Q: The target is the BTB domain of human zinc finger and BTB domain-containing protein 24.

Target sequence: GQLVVHSDAHSDTVLASFEDQRKKGFLCDITLIVENVHFRAHKALLAASSEYFSMMFAEEGEIGQSIYMLEGMVADTFGILLEFIYTGYLHASEKSTEQILATAQFLKVYDLVKAYTDFQNNHS

Starting minibinder: GKERRRELIAELEVLQQLIDDILEEIGALPKGDAAYERQRANLMQELRNAVQEFQRVHKEADAQ

Modelled complex:
Amino acid sequence: GQLVVHSDAHSDTVLASFEDQRKKGFLCDITLIVENVHFRAHKALLAASSEYFSMMFAEEGEIGQSIYMLEGMVADTFGILLEFIYTGYLHASEKSTEQILATAQFLKVYDLVKAYTDFQNNHS
Amino acid sequence: GKERRRELIAELEVLQQLIDDILEEIGALPKGDAAYERQRANLMQELRNAVQEFQRVHKEADAQ
């Protein structure tokens, strides 16, 4: 007969591996320039976590662009958001949370918006 | 054709290196220098121009 086996830890293990790859620049296929700072990342993961990036990469031709300049954002804020995408953790000062939330809403990173809203409701 | 597409892809590689060089140059600017803000602004404009050219060449390569 057939078997179905599940691993509760599998998604966290895979995400940790992507974060390790990002730190090394390994298999990164995109450079994102925010102000004067650049970030290496994986298009597939960005698109999976952000509807903005999903729509952006869906419009690409056969070759696809490997470098994007993102206007209207603060580099420190984008870095914090990128860390969340790769780890599920948001490490931020209280005074930067409004800007982070606004950026997550613009990039349509819905999991971050929900997680922060849930955090606020449980810690008021 | 194929030869033109290969030429455009080679140009993209050159533009990618140029962009990397500009980013490195911005990061190396002496922040205590009186001309820092002017130099940074000039390099940021060069960066913007290089990225725009990269995007233009990319679009042409996709059309081949």

All structures and binding effects discussed here are computed, not measured.

What does D62E do in the binder's second helix?

A: It is predicted to be tolerated, and the starting design remains the reference. The mutation lengthens an acidic side chain, but neither design can be placed reliably on the target, so there are no contacts to compare.

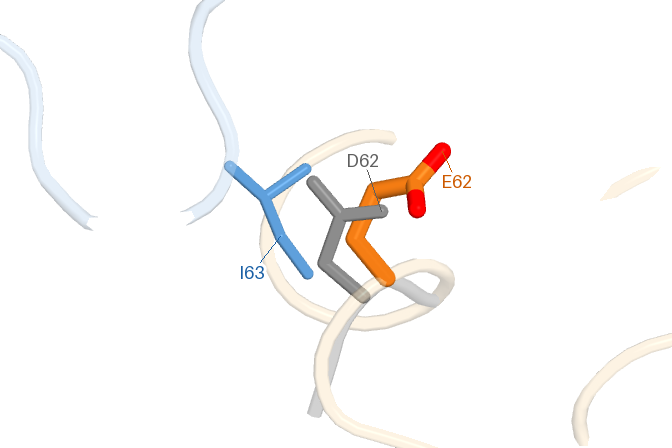
D62E near target I63, with the old binder overlaid on the new pose, the old side chain gray, the new one orange and target residues blue. Throughout, dashed lines are the polar contacts of just the one model drawn; the description keeps to bonds found in a majority of the models.

Q: What about Q16E, in the first helix?

A: This variant is predicted to bind more tightly and becomes the reference. The binder now takes a definite position, with E16 hydrogen-bonding to target S66 and resting against I67. That bond may help, though glutamine could also form it, so the contacts only partly explain the gain.

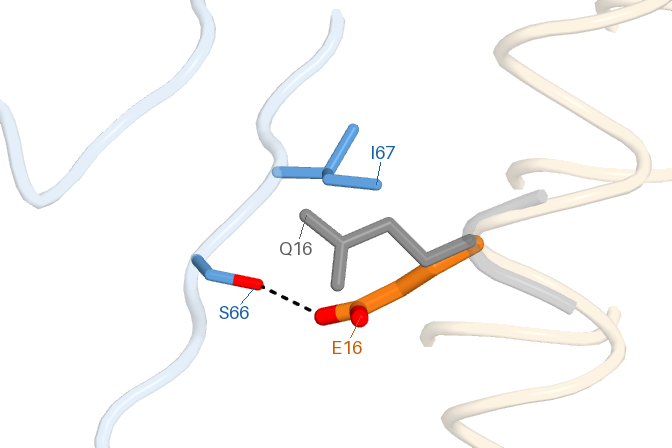
Q16E with target S66 and I67.

Q: How does L23F/F54S/A61I fare?

A: It is predicted to be severely damaging. In the reference, binder L23 lies against target I33 and H38, F54 against Q65 and I67, and A61 just grazes I63. The variant has no reliable placement. Phenylalanine may crowd position 23, and serine removes hydrophobic surface at 54, but these effects cannot be separated.

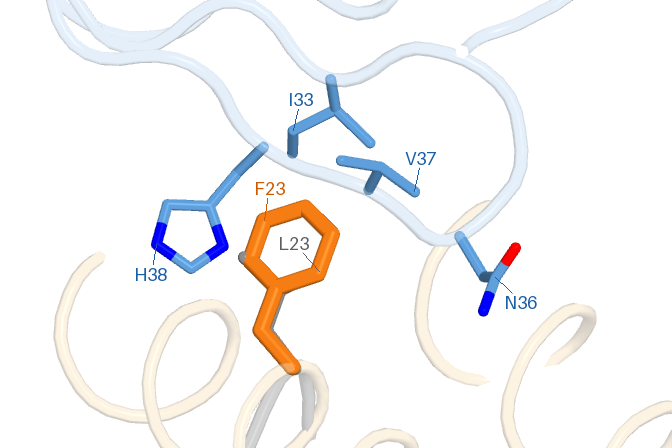
L23F overlaid on the earlier pose, with target I33, N36, V37 and H38.

Q: And R48K, in the second helix?

A: It is computed to be neutral, so the reference stands. Both side chains lean on target M69, and lysine presumably offers a similar hydrocarbon stem and positive tip.

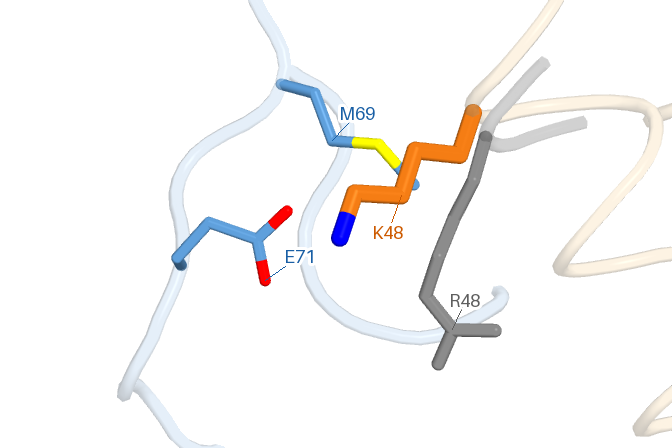
R48K with target M69 and E71.

Q: What happens with E16P/H58F?

A: The pair is predicted to bind far more weakly. Binder E16 meets target S66 and I67 in the reference, while H58 sits on the loop at I63, G64 and Q65. With both replaced, the binding mode becomes uncertain. Proline cannot keep the S66 hydrogen bond and may distort the first helix, though phenylalanine could share the blame.

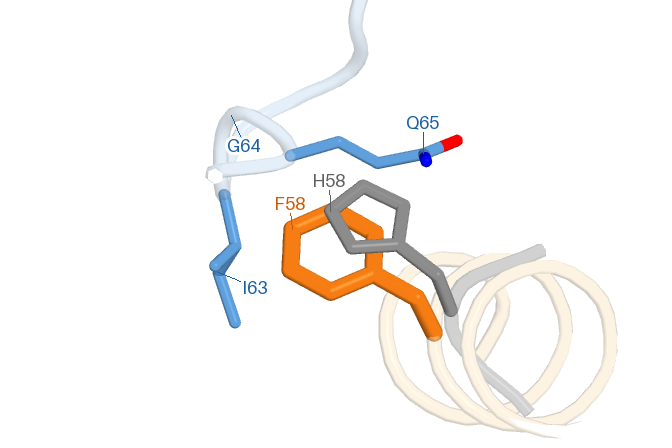
H58F with target I63, G64 and Q65.

Q: What does I19F/L47V give, with a mutation in each helix?

A: It is computed to be unfavorable. Binder I19 originally touches target I67, and L47 covers I33 and M69, whereas the variant has no well-defined position. Enlarging one side chain while shortening the other may spoil the fit against these hydrophobic strand residues.

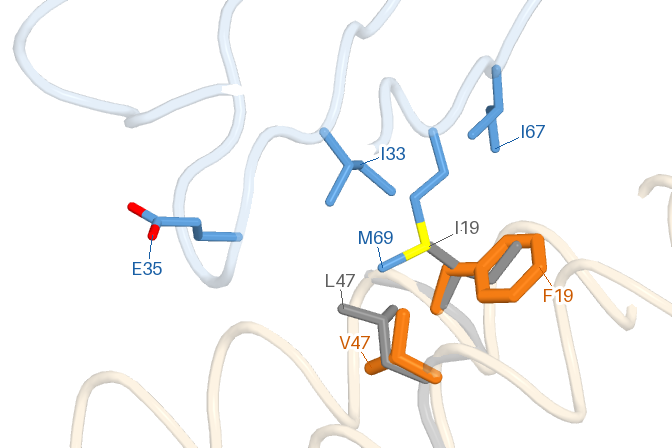
I19F/L47V overlaid on the earlier pose, with target I33, E35, I67 and M69.

Q: How about R5F, near the binder's N-terminus?

A: The mutation is predicted to be tolerated, but is not kept. Arginine forms a salt bridge with target E62 and touches I63, while phenylalanine retains only the I63 contact. That suggests the salt bridge contributes little here.

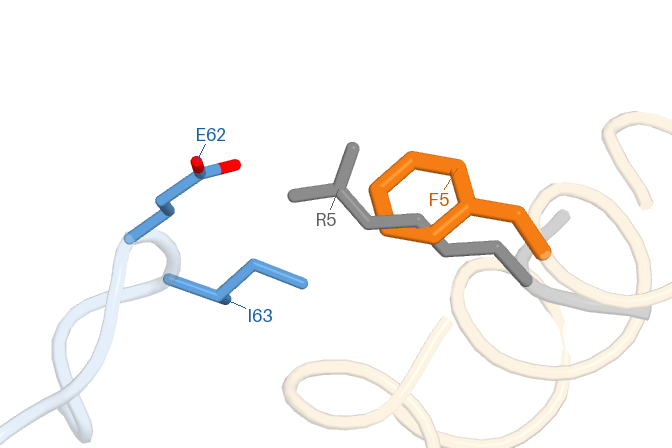
R5F with target E62 and I63.

Q: And M44Y, in the second helix?

A: Predicted binding is about the same, and the reference stays. Methionine rests on target E35 and N36. Tyrosine lies against N36 and V37, and hydrogen-bonds to H38 and the N36 backbone. Elsewhere, hydrogen bonds to target N36 rearrange, binder V51 reaches I67, and binder D62 leaves G61. The added bonds bring no clear benefit, perhaps because polar groups must give up water to form them.

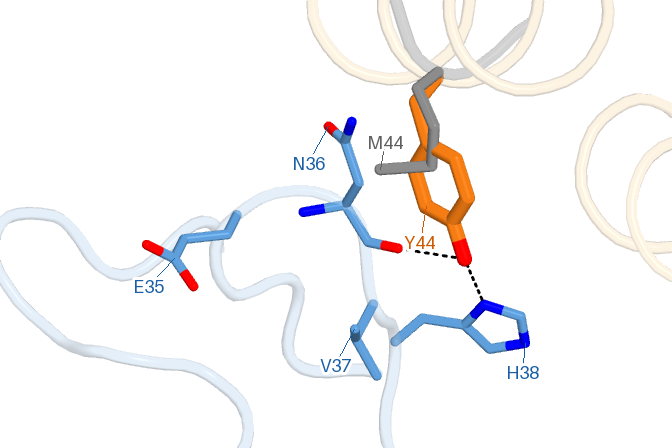
M44Y with target E35, N36, V37 and H38, the old binder overlaid on the new pose.

Q: What does H58Q do, farther along that helix?

A: It is predicted to be strongly advantageous and becomes the reference. Histidine lies across target I63, G64 and Q65. Glutamine keeps the Q65 contact and hydrogen-bonds to both the backbone and side chain of S66.

The wider interface shifts too. Binder L23 reaches target N36, V51 meets I67, and R48 forms a salt bridge with E71. Meanwhile binder R5 leaves I63, I19 leaves I67, and E16 loses its bond to S66. The new bonds may help, but removing a bulky ring may also let the helix seat better.

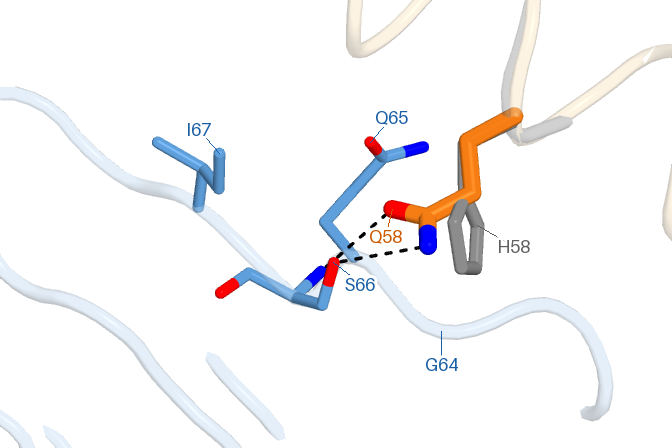
H58Q with target G64, Q65, S66 and I67, the old binder overlaid on the new pose.

Q: What does D62E do in this background?

A: It is again computed to be neutral and is left out. Either acid touches target I63, so the extra length appears to add nothing in this arrangement.

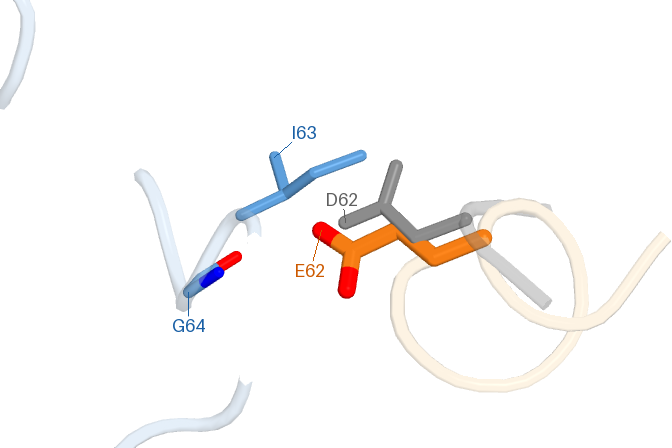
D62E with target I63 and G64.

Q: What about D20S/L23N/I26N, all in the first helix?

A: This variant is predicted to bind much more weakly. In the reference, binder D20 only brushes target H38, L23 rests against N36 and H38, and I26 against N36. After the mutations, the binder cannot be placed with confidence. A plausible reading is that this patch needs nonpolar cover despite its polar residues, though no single mutation is isolated.

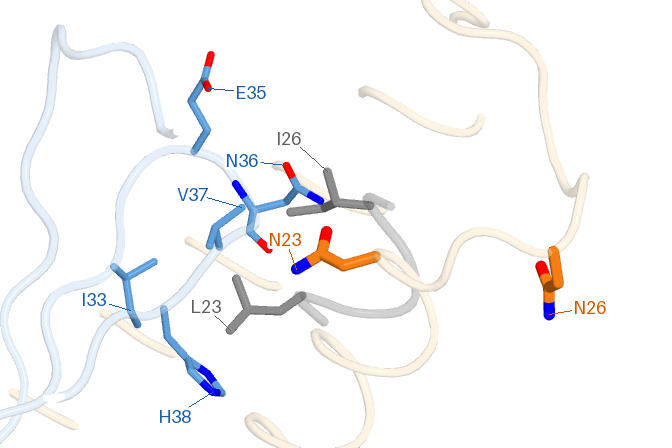
L23N/I26N overlaid on the earlier pose, with target I33, E35, N36, V37 and H38.

Q: How does G27Y/F54L come out?

A: It is computed to be highly unfavorable. Binder G27 just reaches target N36, while tyrosine finds no lasting partner. Leucine at 54 still touches target I67, as phenylalanine does, and binder R5, E16 and I19 even regain their contacts with I63, S66 and I67. The contacts therefore do not explain the loss, which could come from either mutation.

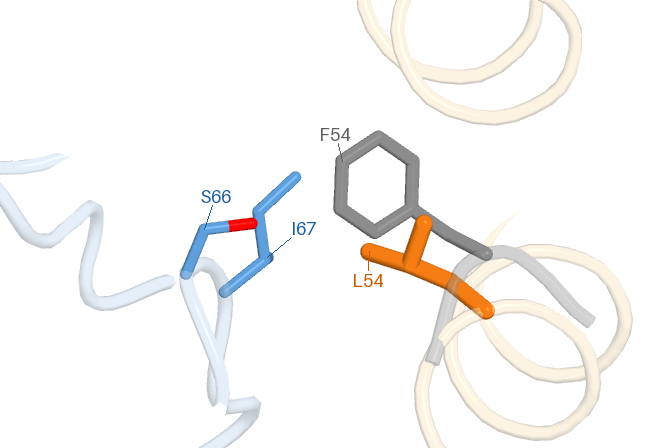
F54L with target S66 and I67.

Q: And G27Q/D62H?

A: The pair is predicted to be tolerated, leaving the reference unchanged. Glutamine turns glycine's faint contact with target N36 into a hydrogen bond, and histidine touches I63 as aspartate does. Binder L23 loses contact with target H38, which may offset the new bond.

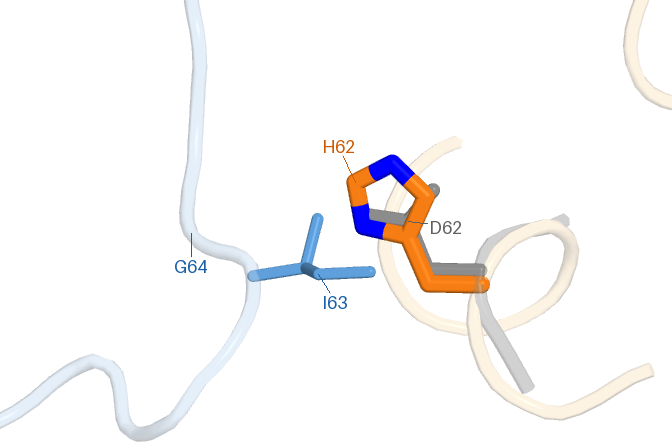
D62H with target I63 and G64.

Q: What about A34P, in the loop between the helices?

A: It is computed to make little difference and is not carried forward. Neither residue has a persistent contact with the target, and the loop apparently accommodates proline's restricted backbone.

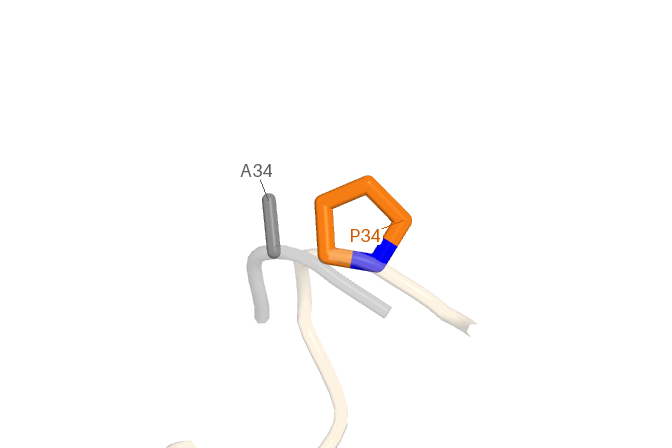
A34P, with no target residue near enough to draw.

Q: What comes of R40Y/R48K/Q58V, along the second helix?

A: The combination is computed to be favorable and becomes the reference. Binder position 40 trades a salt bridge with target E35 for a hydrogen bond and close contact with N36. K48 preserves arginine's contact with M69 and its salt bridge to E71. V58 gives up the S66 hydrogen bonds and nestles against I63 and Q65. Binder R5 also recovers target E62 and I63, and M44 meets N36.

The bonds from Q58 thus seem dispensable here, and a compact nonpolar side chain may suit the loop. Since R48K alone is neutral in an earlier background, the other mutations are likelier contributors, but neither is isolated.

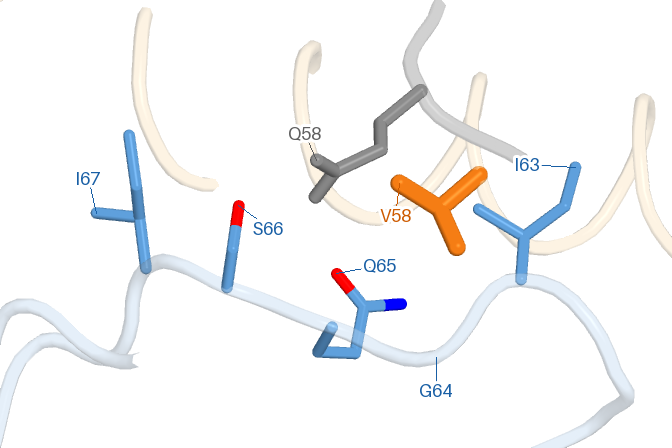
Q58V with target I63, G64, Q65, S66 and I67.

Q: And E16R/D62E?

A: This variant is predicted to bind more tightly and replaces the reference. Binder E16 only skims target S66 and I67, whereas arginine hydrogen-bonds to S66 and lies along I67, despite approaching the like charge of target R40.

Binder D62 touches target G61 and I63 and bonds to the backbone of target E62 and I63. Glutamate keeps that packing and bonds to the backbone of G61, I63 and G64, while binder R5 slips off I63. Longer reach may help at either position, but the credit cannot be divided.

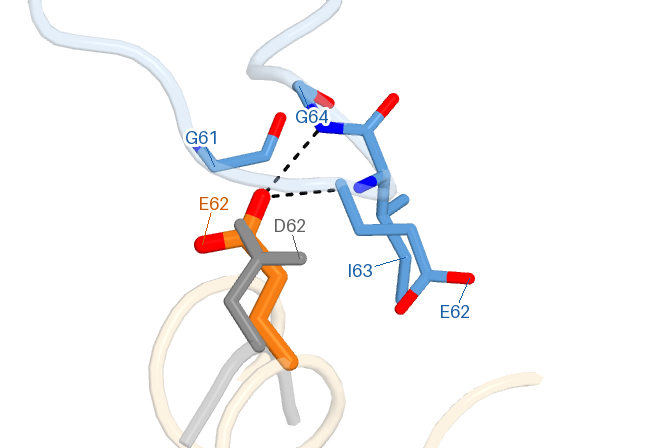
Binder D62E with target G61, E62, I63 and G64.

Q: Which design is best overall?

A: The one just described, which is predicted to bind far more tightly than the start and has a confidently modelled interface. Relative to the start, it carries Q16R/R40Y/R48K/H58V/D62E.

Final sequence: GKERRRELIAELEVLRQLIDDILEEIGALPKGDAAYERQYANLMQELKNAVQEFQRVVKEAEAQ

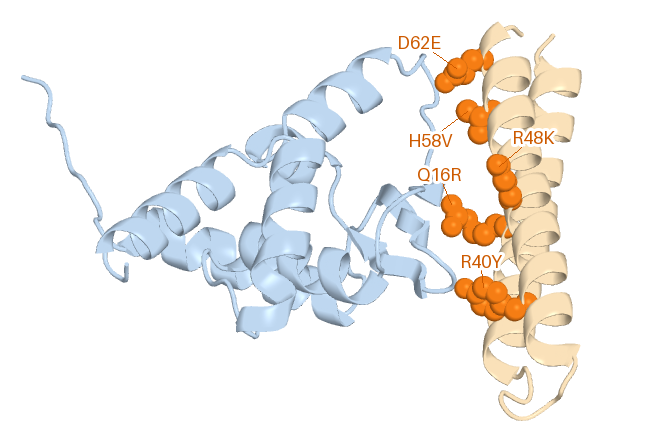
The final complex, with the target pale blue, the binder pale orange and side chains that differ from the start as orange spheres.

Q: What does this target want from a binder?

A: The predictions favor hydrophobic cover for the target's strands: binder L23 and L47 over I33, L47 over M69, and V51 and F54 over I67. Beside them, binder L23, I26, Y40 and M44 surround target N36 with nonpolar or aromatic surface.

Along the target loop from G61 to S66, they favor glutamine or valine over histidine at binder position 58, and a long hydrogen-bonding side chain at 16, where either charge can serve. Binder Q55 bonds to target Q65 and the I67 backbone, and binder E62 grips the loop backbone, although D62E alone is neutral. At binder position 48, either arginine or lysine can span target M69 and E71.

They disfavor combinations that resize the hydrophobic residues at 19, 23, 47 and 54, make 23 and 26 polar, or put proline in the first helix, though each warning rests on grouped mutations. Extra hydrogen bonds around target N36 are not enough on their own to improve predicted binding.